Changing a nanobody against a Providencia DUF2913 protein

The target is a DUF2913 family protein from Providencia.

Target sequence: MTSKLKSRLEYLWRSCCCDIASQSDLFRLTYATELLKDLGWDSVVLSDDRWQKMIAKKPRVTATPTFYVTASALTTGFSDDGKQIDSVEFWVLGDKAQFSEVIKQHHLQGEFDDSLPRYHLLPL

Starting nanobody, numbered sequentially rather than by an antibody scheme: QLQLVESGGGLVQAGGSLRLSCTASGSYYNTGWFRQGPGKEREFVAYILVDSGSTFYADSVKGRFTISRDNAKNTLYLQMNSLKSEDTAVYYCAAQLEGQPSERVWGKGTRVTVSS

Folding the sequences together gives this model.
């Protein structure tokens, strides 16, 4: 099946389904991150270089909770039809419990590192 | 095209209650209430996830406001109790569009004025 045909079939199927569990992983992630933004979070998409510079500085939580991800992680973490195929790493400065709960409620899974504010979004 | 229509706003004494309604003309994903007070930016009030029924509230309204849905009527509610003068605002309902997760539809708003 060509990628154009797969994309068309996913679009049509998605348009008929109202349940979040039936949406693609990428769509579910986007619903979750948009909800986080509505709850007051900033979202920041970084290049790999800026990501390395950011974690080296060990940023602290400011007045606005913020989550960070790389463009490359989003590109490689999902297939053309939105299925998650690799882990996606977020740097999360804010209420970790709220971040985790929003992700979980969108039928995604992941976990925080023990000591770092790093969240690993994991393939199902 | 999804349309959202709020109702139930009005003038109320401090300590009083109001219930806001938002009727939707079609399907949506997650939905919630925002408000904009005089001279202020629009702020989050409450959100409900259609699938799970999970709710989220701004700290300023926790314990006083309750969000709920009636699926049969396709209507979102906001029960506001123990109202304070700082709750004075135009209240908007908003919904995330199915299949377009970065898009939102907004109602025109309903005014709530809390007098002392």
């Amino acid at each position: 099946m060509t990628s154009k045909l797969k994309s068309r079939l996913e679009y049509l199927w998605r348009s008929c389904c109202c349940d979040i569990a039936s949406q693609s992983d990428l769509f579910r992630l986007t619903y979750a991150t948009e909800l986080l933004k509505d709850l007051g979070w900033d979202s920041v998409v970084l290049s790999d270089d800026r990501w390395q510079k950011m974690i080296a500085k060990k940023p602290r939580v400011t007045a606005t909770p913020t989550f960070y991800v790389t463009a490359s992680a989003l590109t490689t973490g999902f297939s053309d039809d939105g299925k998650q195929i690799d882990s996606v790493e977020f740097w999360v400065l804010g209420d970790k419990a709220q971040f985790s709960e929003v992700i979980k409620q969108h039928h995604l899974q992941g976990e925080f590192d023990d000591s770092l504010p790093r969240y690993h979004l994991l393939p199902l | 095209q999804l349309q959202l229509v709020e109702s139930g706003g009005g003038l109320v004494q401090a300590g009083g209650s109001l219930r806001l309604s938002c009727t939707a003309s079609g399907s949506y994903y997650n939905t919630g209430w925002f408000r904009q007070g005089p001279g202020k930016e629009r702020e989050f009030v409450a959100y409900i996830l259609v699938d799970s029924g999970s709710t989220f509230y701004a700290d300023s309204v926790k314990g006083r406001f309750t969000i709920s849905r009636d699926n049969a009527k396709n209507t979102l509610y906001l029960q506001m109790n123990s109202l304070k003068s700082e709750d004075t605002a135009v209240y908007y309902c908003a919904a995330q569009l199915e299949g377009q997760p970065s898009e939102r539809v907004w109602g025109k708003g309903t005014r709530v004025t809390v007098s002392s």

All structures here are modelled, and every effect on binding is a prediction drawn from them rather than a measurement.

Q: Is the binder change S54T predicted to favour binding or disfavour it?

A: Neither, it seems. Serine and threonine both rest against target Q105 and hydrogen-bond to it, so there appears to be room for an extra methyl group beside the hydroxyl. Binder Y29 loses touch with target I20 at no evident cost. The starting design remains the running best.

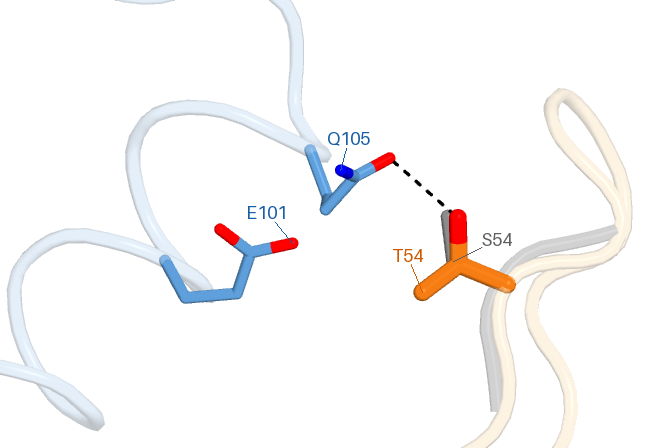
S54T beside target E101 and Q105, with the old side chain in gray, the new one in orange and target residues in blue. In every panel, a dashed line is a polar contact in that particular model; the text follows the consensus of the predictions, so the two can differ.

Q: Is the N30Q variant modelled as a stronger or weaker binder than the running best?

A: Weaker. Glutamine keeps asparagine's hydrogen bond to target H106, but binder Y29 parts from target I20, and binder Y47 from target D38. Accommodating the longer amide may shift the binder on the surface. N30 stays.

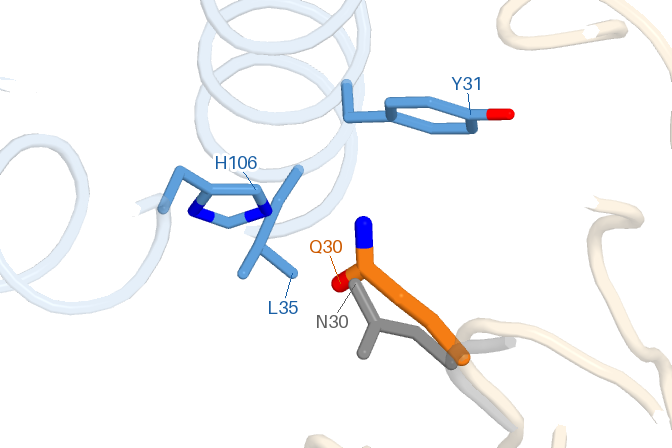
N30Q with target Y31, L35 and H106.

Q: What consequence is Q96R/G99D expected to have for binding?

A: Binding is predicted to become much weaker. In the running best, binder Q96 lies against target Y31, and the backbone of binder G99 hydrogen-bonds to the same tyrosine. The variant cannot be placed reliably on the target. Added bulk, new charges or the loss of glycine's flexibility could disturb this loop, but this round cannot separate the two changes. Neither is kept.

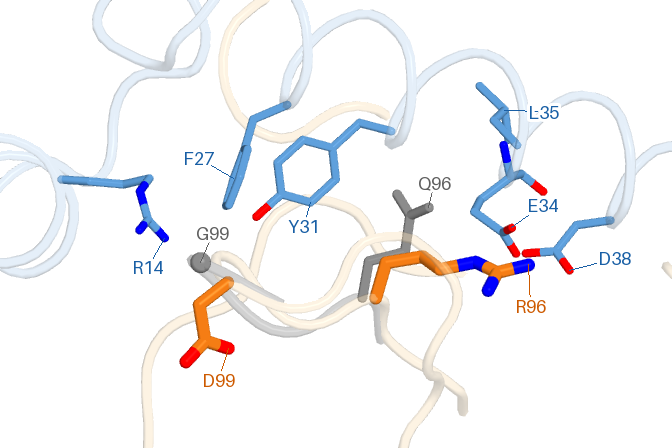
Q96R/G99D overlaid on the earlier pose, near target F27, Y31, E34 and D38.

Q: After the L97F change, does predicted binding go down?

A: Yes, a long way, so leucine stays. Binder L97 hydrogen-bonds to target Y31 through its backbone, and with phenylalanine no convincing complex emerges. The contacts do not explain this, since the backbone groups remain; perhaps the ring alters the loop's shape.

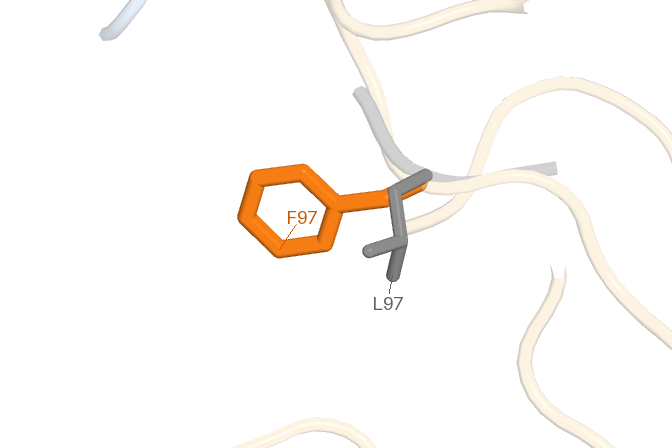
L97F overlaid on the earlier pose, with no target residue near enough to draw.

Q: True or false: relative to the running best, R104D is predicted to favour binding.

A: False; it is predicted to disfavour binding heavily. Binder R104 forms salt bridges with target E34 and D38 and hydrogen-bonds to the backbone of E34. Aspartate would face these acids with a negative charge of its own, a likely reason the variant finds no dependable fit. Arginine stays.

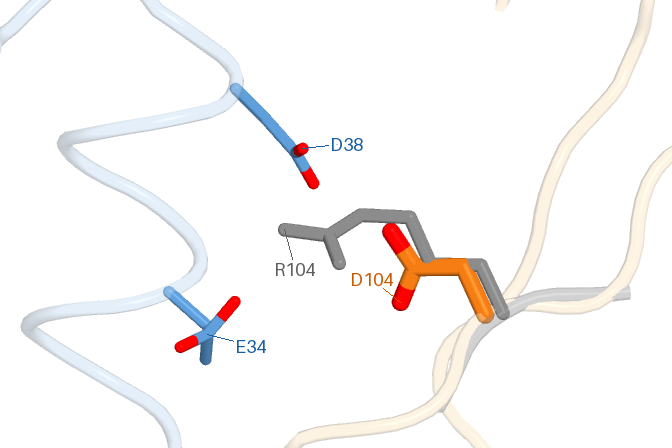
R104D with target E34 and D38.

Q: Does E98V favour or disfavour binding in the model?

A: It favours it, and E98V joins the running best. The glutamate only grazes target Y31, and valine only grazes target S22 and Y31, but binder Q96 gains a hydrogen bond to the backbone of Y31. The benefit may be indirect: removing a charge with no partner on the target could let the loop settle better.

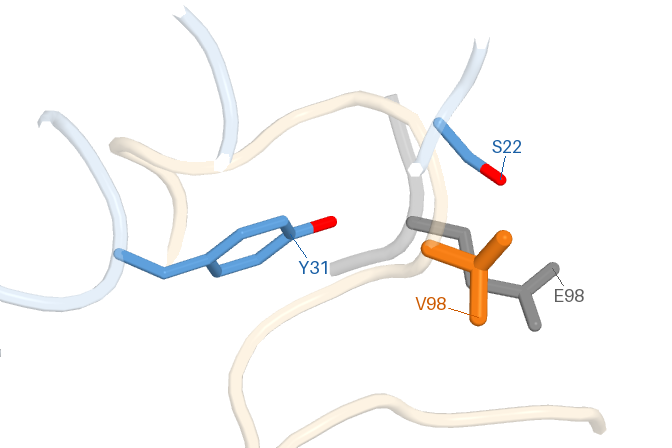
E98V with target S22 and Y31.

Q: Should we expect the S52D variant to bind more strongly or more weakly than the running best?

A: More weakly, by prediction. Binder S52 hydrogen-bonds to target Q105, whereas aspartate hardly reaches it. A small neutral hydroxyl, able to donate as well as accept a hydrogen bond, seems to suit this amide better than a carboxylate does. S52 stays.

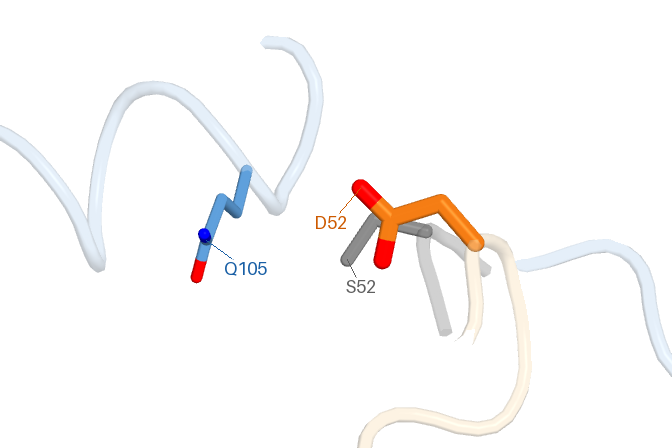
S52D beside target Q105.

Q: What does R104M do to computed binding?

A: It weakens it greatly, and the change is dropped. Methionine is long but cannot reproduce arginine's salt bridges to target E34 and D38, and the variant's placement is uncertain. Together with R104D, this suggests that avoiding repulsion is not enough and that the positive group itself matters.

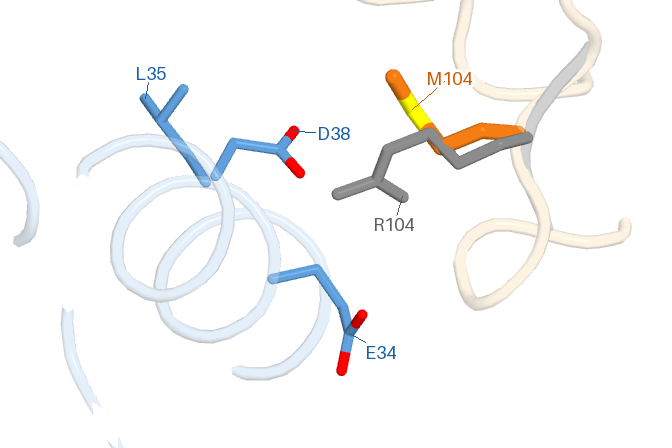
R104M overlaid on the earlier pose, with target E34, L35 and D38.

Q: With L49S/Q96W, is binding expected to fall?

A: Yes, steeply. Binder L49 sits against target Q105 and H106, while binder Q96 touches target Y31 and hydrogen-bonds to its backbone. The variant yields no trustworthy structure of the complex. Serine may leave a gap, or tryptophan may crowd the loop; neither can be blamed alone, and both are set aside.

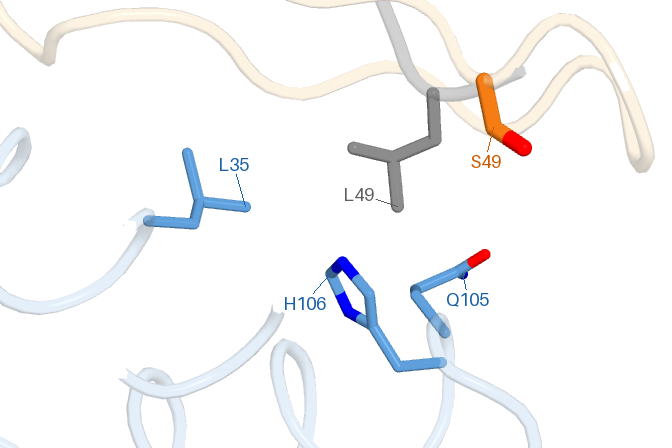
L49S with target L35, Q105 and H106.

Q: True or false: D51T would improve modelled binding over the running best.

A: False; modelled binding weakens. Binder D51 only brushes target Q23 and H107, while threonine settles against target I20. Elsewhere, however, binder Q96 and R104 lose their hydrogen bonds to the backbones of target Y31 and E34, respectively. The local gain may come at the price of a poorer overall fit. D51 stays.

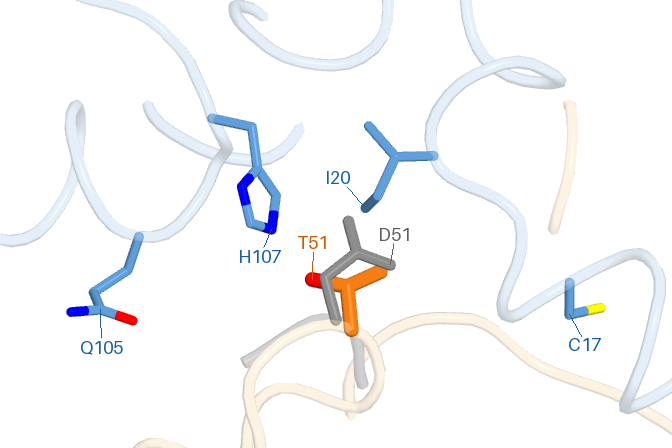
D51T with target C17, I20, Q105 and H107.

Q: Is N30A computed to help binding or hinder it?

A: To hinder it severely. Alanine cannot supply the side-chain hydrogen bond from binder N30 to target H106, and no clear binding arrangement results. Since glutamine keeps that bond and still does worse, asparagine's size and shape probably matter along with its polarity. N30 is retained.

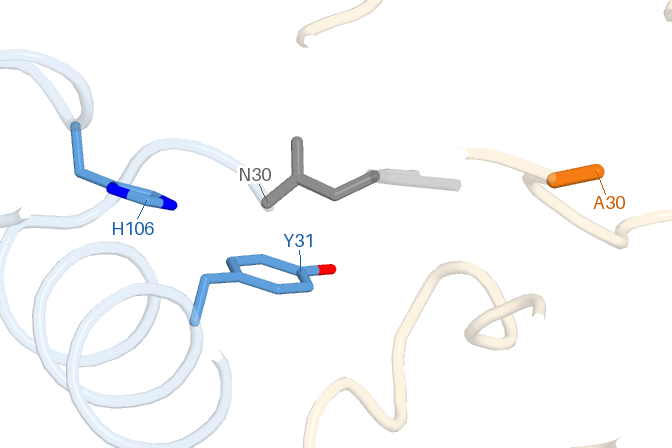
N30A overlaid on the earlier pose, with target Y31 and H106.

Q: Is the P101L variant a stronger or weaker predicted binder than the running best?

A: Far weaker, so it is discarded. Binder P101 nestles among target W13, F27, T30 and Y31, whereas the leucine variant has no well-defined position on the target. Being hydrophobic is apparently insufficient for this aromatic patch; proline's compact ring and its restraint on the backbone may both count.

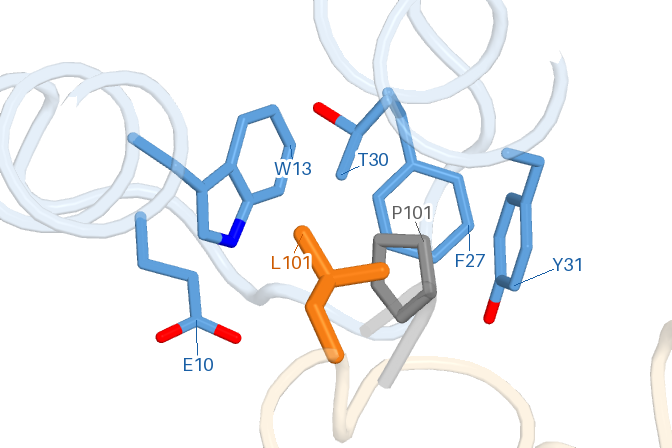
P101L with target W13, F27, T30 and Y31.

Q: What consequence does P101W have for binding in the model?

A: Modelled binding becomes much weaker. Tryptophan could in principle stack with the target aromatics that surround proline, yet no credible complex forms. As with leucine, a larger residue that frees the backbone seems a poor match. Proline stays.

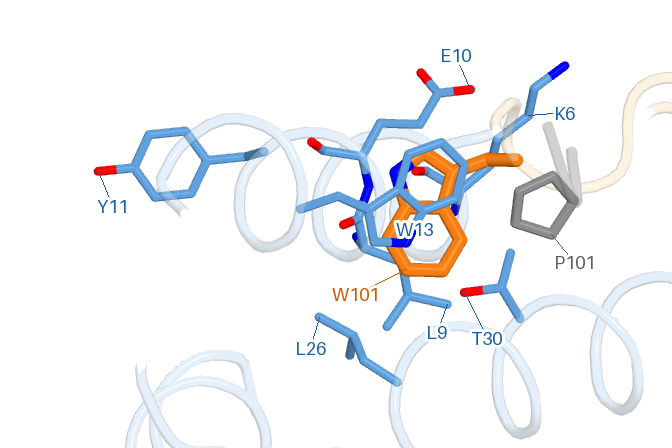
P101W overlaid on the earlier pose, with target residues including L9, W13, L26 and T30.

Q: Does predicted binding drop after V98A?

A: No, it stays about level, and the running best keeps valine. Valine skims target S22 and Y31, and alanine skims only Y31; binder Y47 also stops pressing against target D38. That alanine does about as well suggests the earlier gain owes more to removing glutamate than to adding valine.

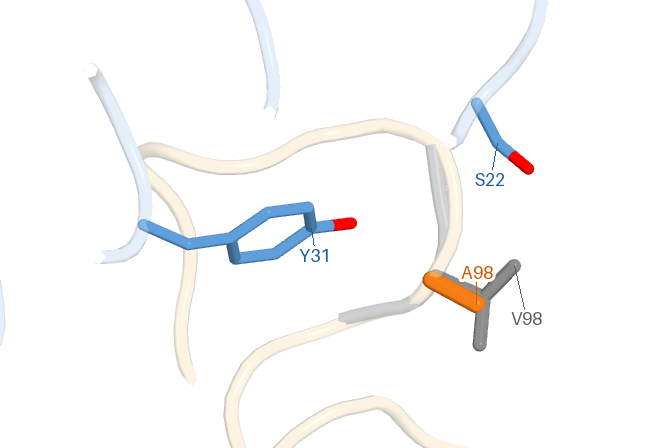
V98A with target S22 and Y31.

Q: True or false: Q96P is expected to strengthen binding relative to the running best.

A: False; it is expected to weaken it. Proline still touches target Y31 but lacks glutamine's hydrogen bond to that backbone, and binder R104 loses its salt bridge and hydrogen bond with target E34. New contacts from binder N30 to target I20 and binder S102 to target E34 do not compensate. Proline may bend the loop unfavourably here, and it is not kept.

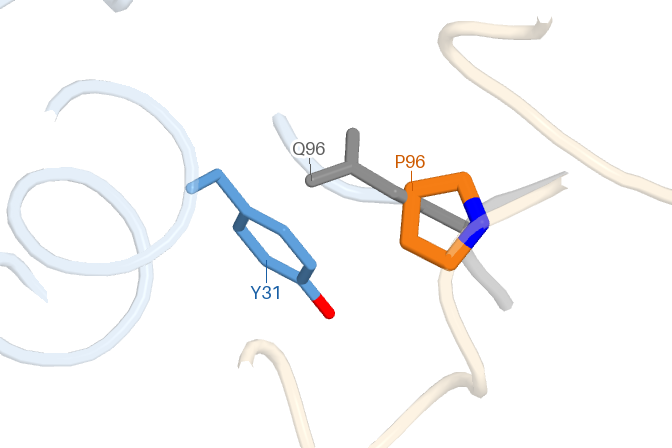
Q96P beside target Y31.

Q: Does S102R favour predicted binding or disfavour it?

A: Neither, apparently. Binder S102 lies against target K6, hydrogen-bonds to it through the backbone, and also hydrogen-bonds to target E10. Arginine instead leans on target T30 and E34, close to the like charge of target K37. The gains and losses seem to cancel, and serine stays.

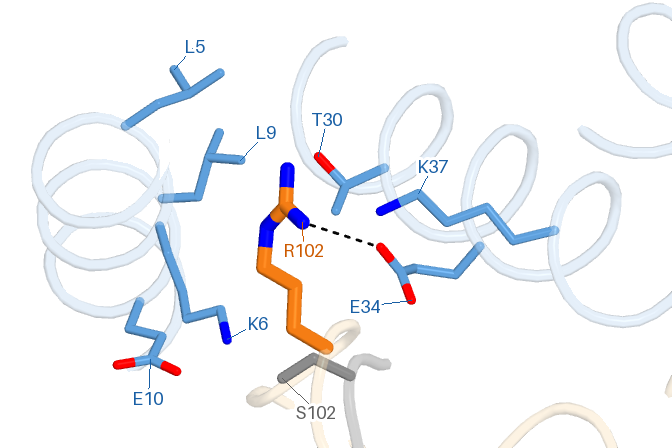
S102R with target K6, E10, T30, E34 and K37.

Q: Is the Y47T variant computed to be a stronger or weaker binder than the running best?

A: Stronger, and Y47T is carried forward with E98V. Tyrosine contacts target L35 and D38 and hydrogen-bonds to D38; threonine keeps only the L35 contact. Binder F44 now also reaches target L35, and binder Y29 reaches target Q23. Against that, binder Q96 loses its hydrogen bond to target Y31, and binder R104 its bonds to target E34. The smaller residue may let the binder seat differently, though the contacts alone do not explain the gain.

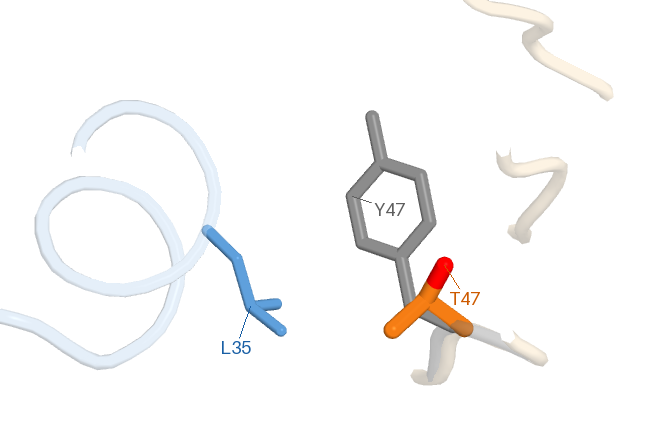
Y47T beside target L35.

Q: What effect is Q96R, on its own, predicted to have on binding?

A: Essentially none, so the running best stands. Like glutamine, arginine rests on target Y31, and it adds contact and a salt bridge with target E34. The cost of drawing charged groups out of water may offset the attraction. This casts suspicion on G99D in the earlier pair, although the surrounding design has since changed.

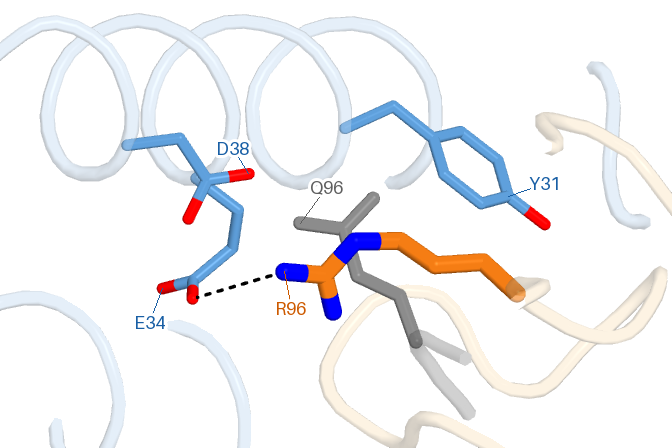
Q96R with target Y31, E34 and D38.

Q: After T31I/Q96R in the binder, does modelled binding go down?

A: No, it goes up, and both changes are kept. Arginine again adds a salt bridge to target E34 while preserving the contact with target Y31. Binder position 31 has no consistent target contact as either residue, yet Q96R alone is neutral, so isoleucine seems to help indirectly, perhaps only alongside arginine. Binder Y29 gains target H106 as binder N30 loses its hydrogen bond there. Binder D51 gains target I20 and trades packing against target H107 for a hydrogen bond, while binder F44 leaves target L35.

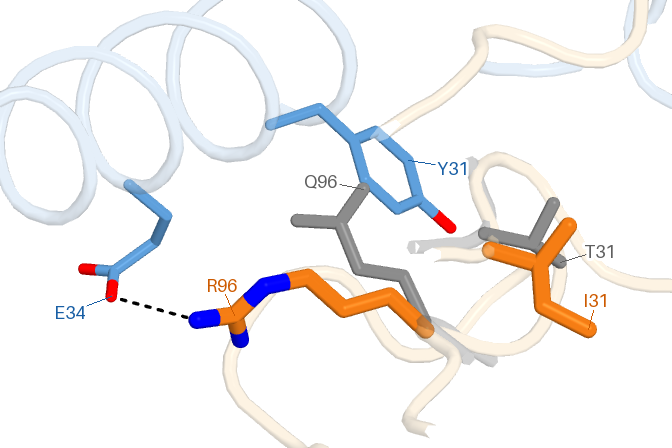
T31I/Q96R with target Y31 and E34.

The best design overall carries T31I/Y47T/Q96R/E98V and is predicted to bind far better than the start, with a confidently modelled interface.

Final sequence: QLQLVESGGGLVQAGGSLRLSCTASGSYYNIGWFRQGPGKEREFVATILVDSGSTFYADSVKGRFTISRDNAKNTLYLQMNSLKSEDTAVYYCAARLVGQPSERVWGKGTRVTVSS

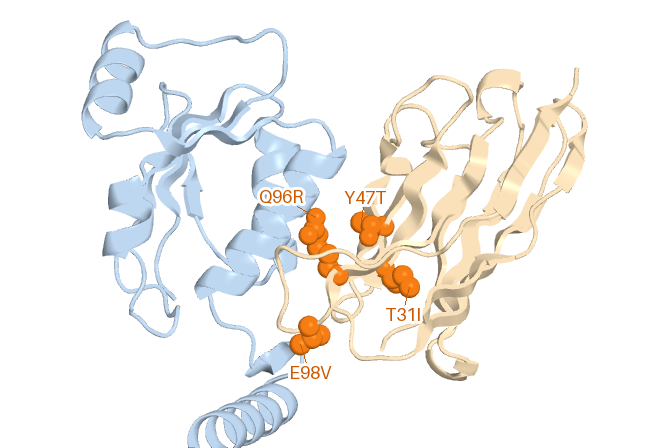
The final complex, with the target in pale blue, the binder in pale orange and side chains that differ from the start as orange spheres.

What, then, does this target want? Around target Y31, the predictions favour a binder loop that offers backbone hydrogen bonds from L97, G99 and Q100 and sets a compact P101 against target F27, T30 and Y31. They prefer leucine to phenylalanine at binder position 97, and valine or alanine to glutamate at 98. For the target's acidic E34 and D38 they favour positive charge, above all binder R104, which in the final design pairs with D38 while binder R96 pairs with E34.

Target L35, L39 and V102 are covered by the binder's aromatic F44 and F56 and by T47, where the small residue is preferred to tyrosine. Near target Q105, H106 and H107, the favoured design has nonpolar L49, aspartate at 51 and small hydroxyl side chains at 52 and 54, with binder Y29 spanning target I20, Q23, Y31 and H106. Binder N30, and I31 together with R96, are also favoured, although neither 30 nor 31 holds a steady target contact in the final model.

The predictions argue against removing or reversing the charge at binder position 104, enlarging 101, resizing 30, and placing proline at 96, threonine at 51 or aspartate at 52. Throughout, they seem to reward the fit of the whole surface more than any single added contact.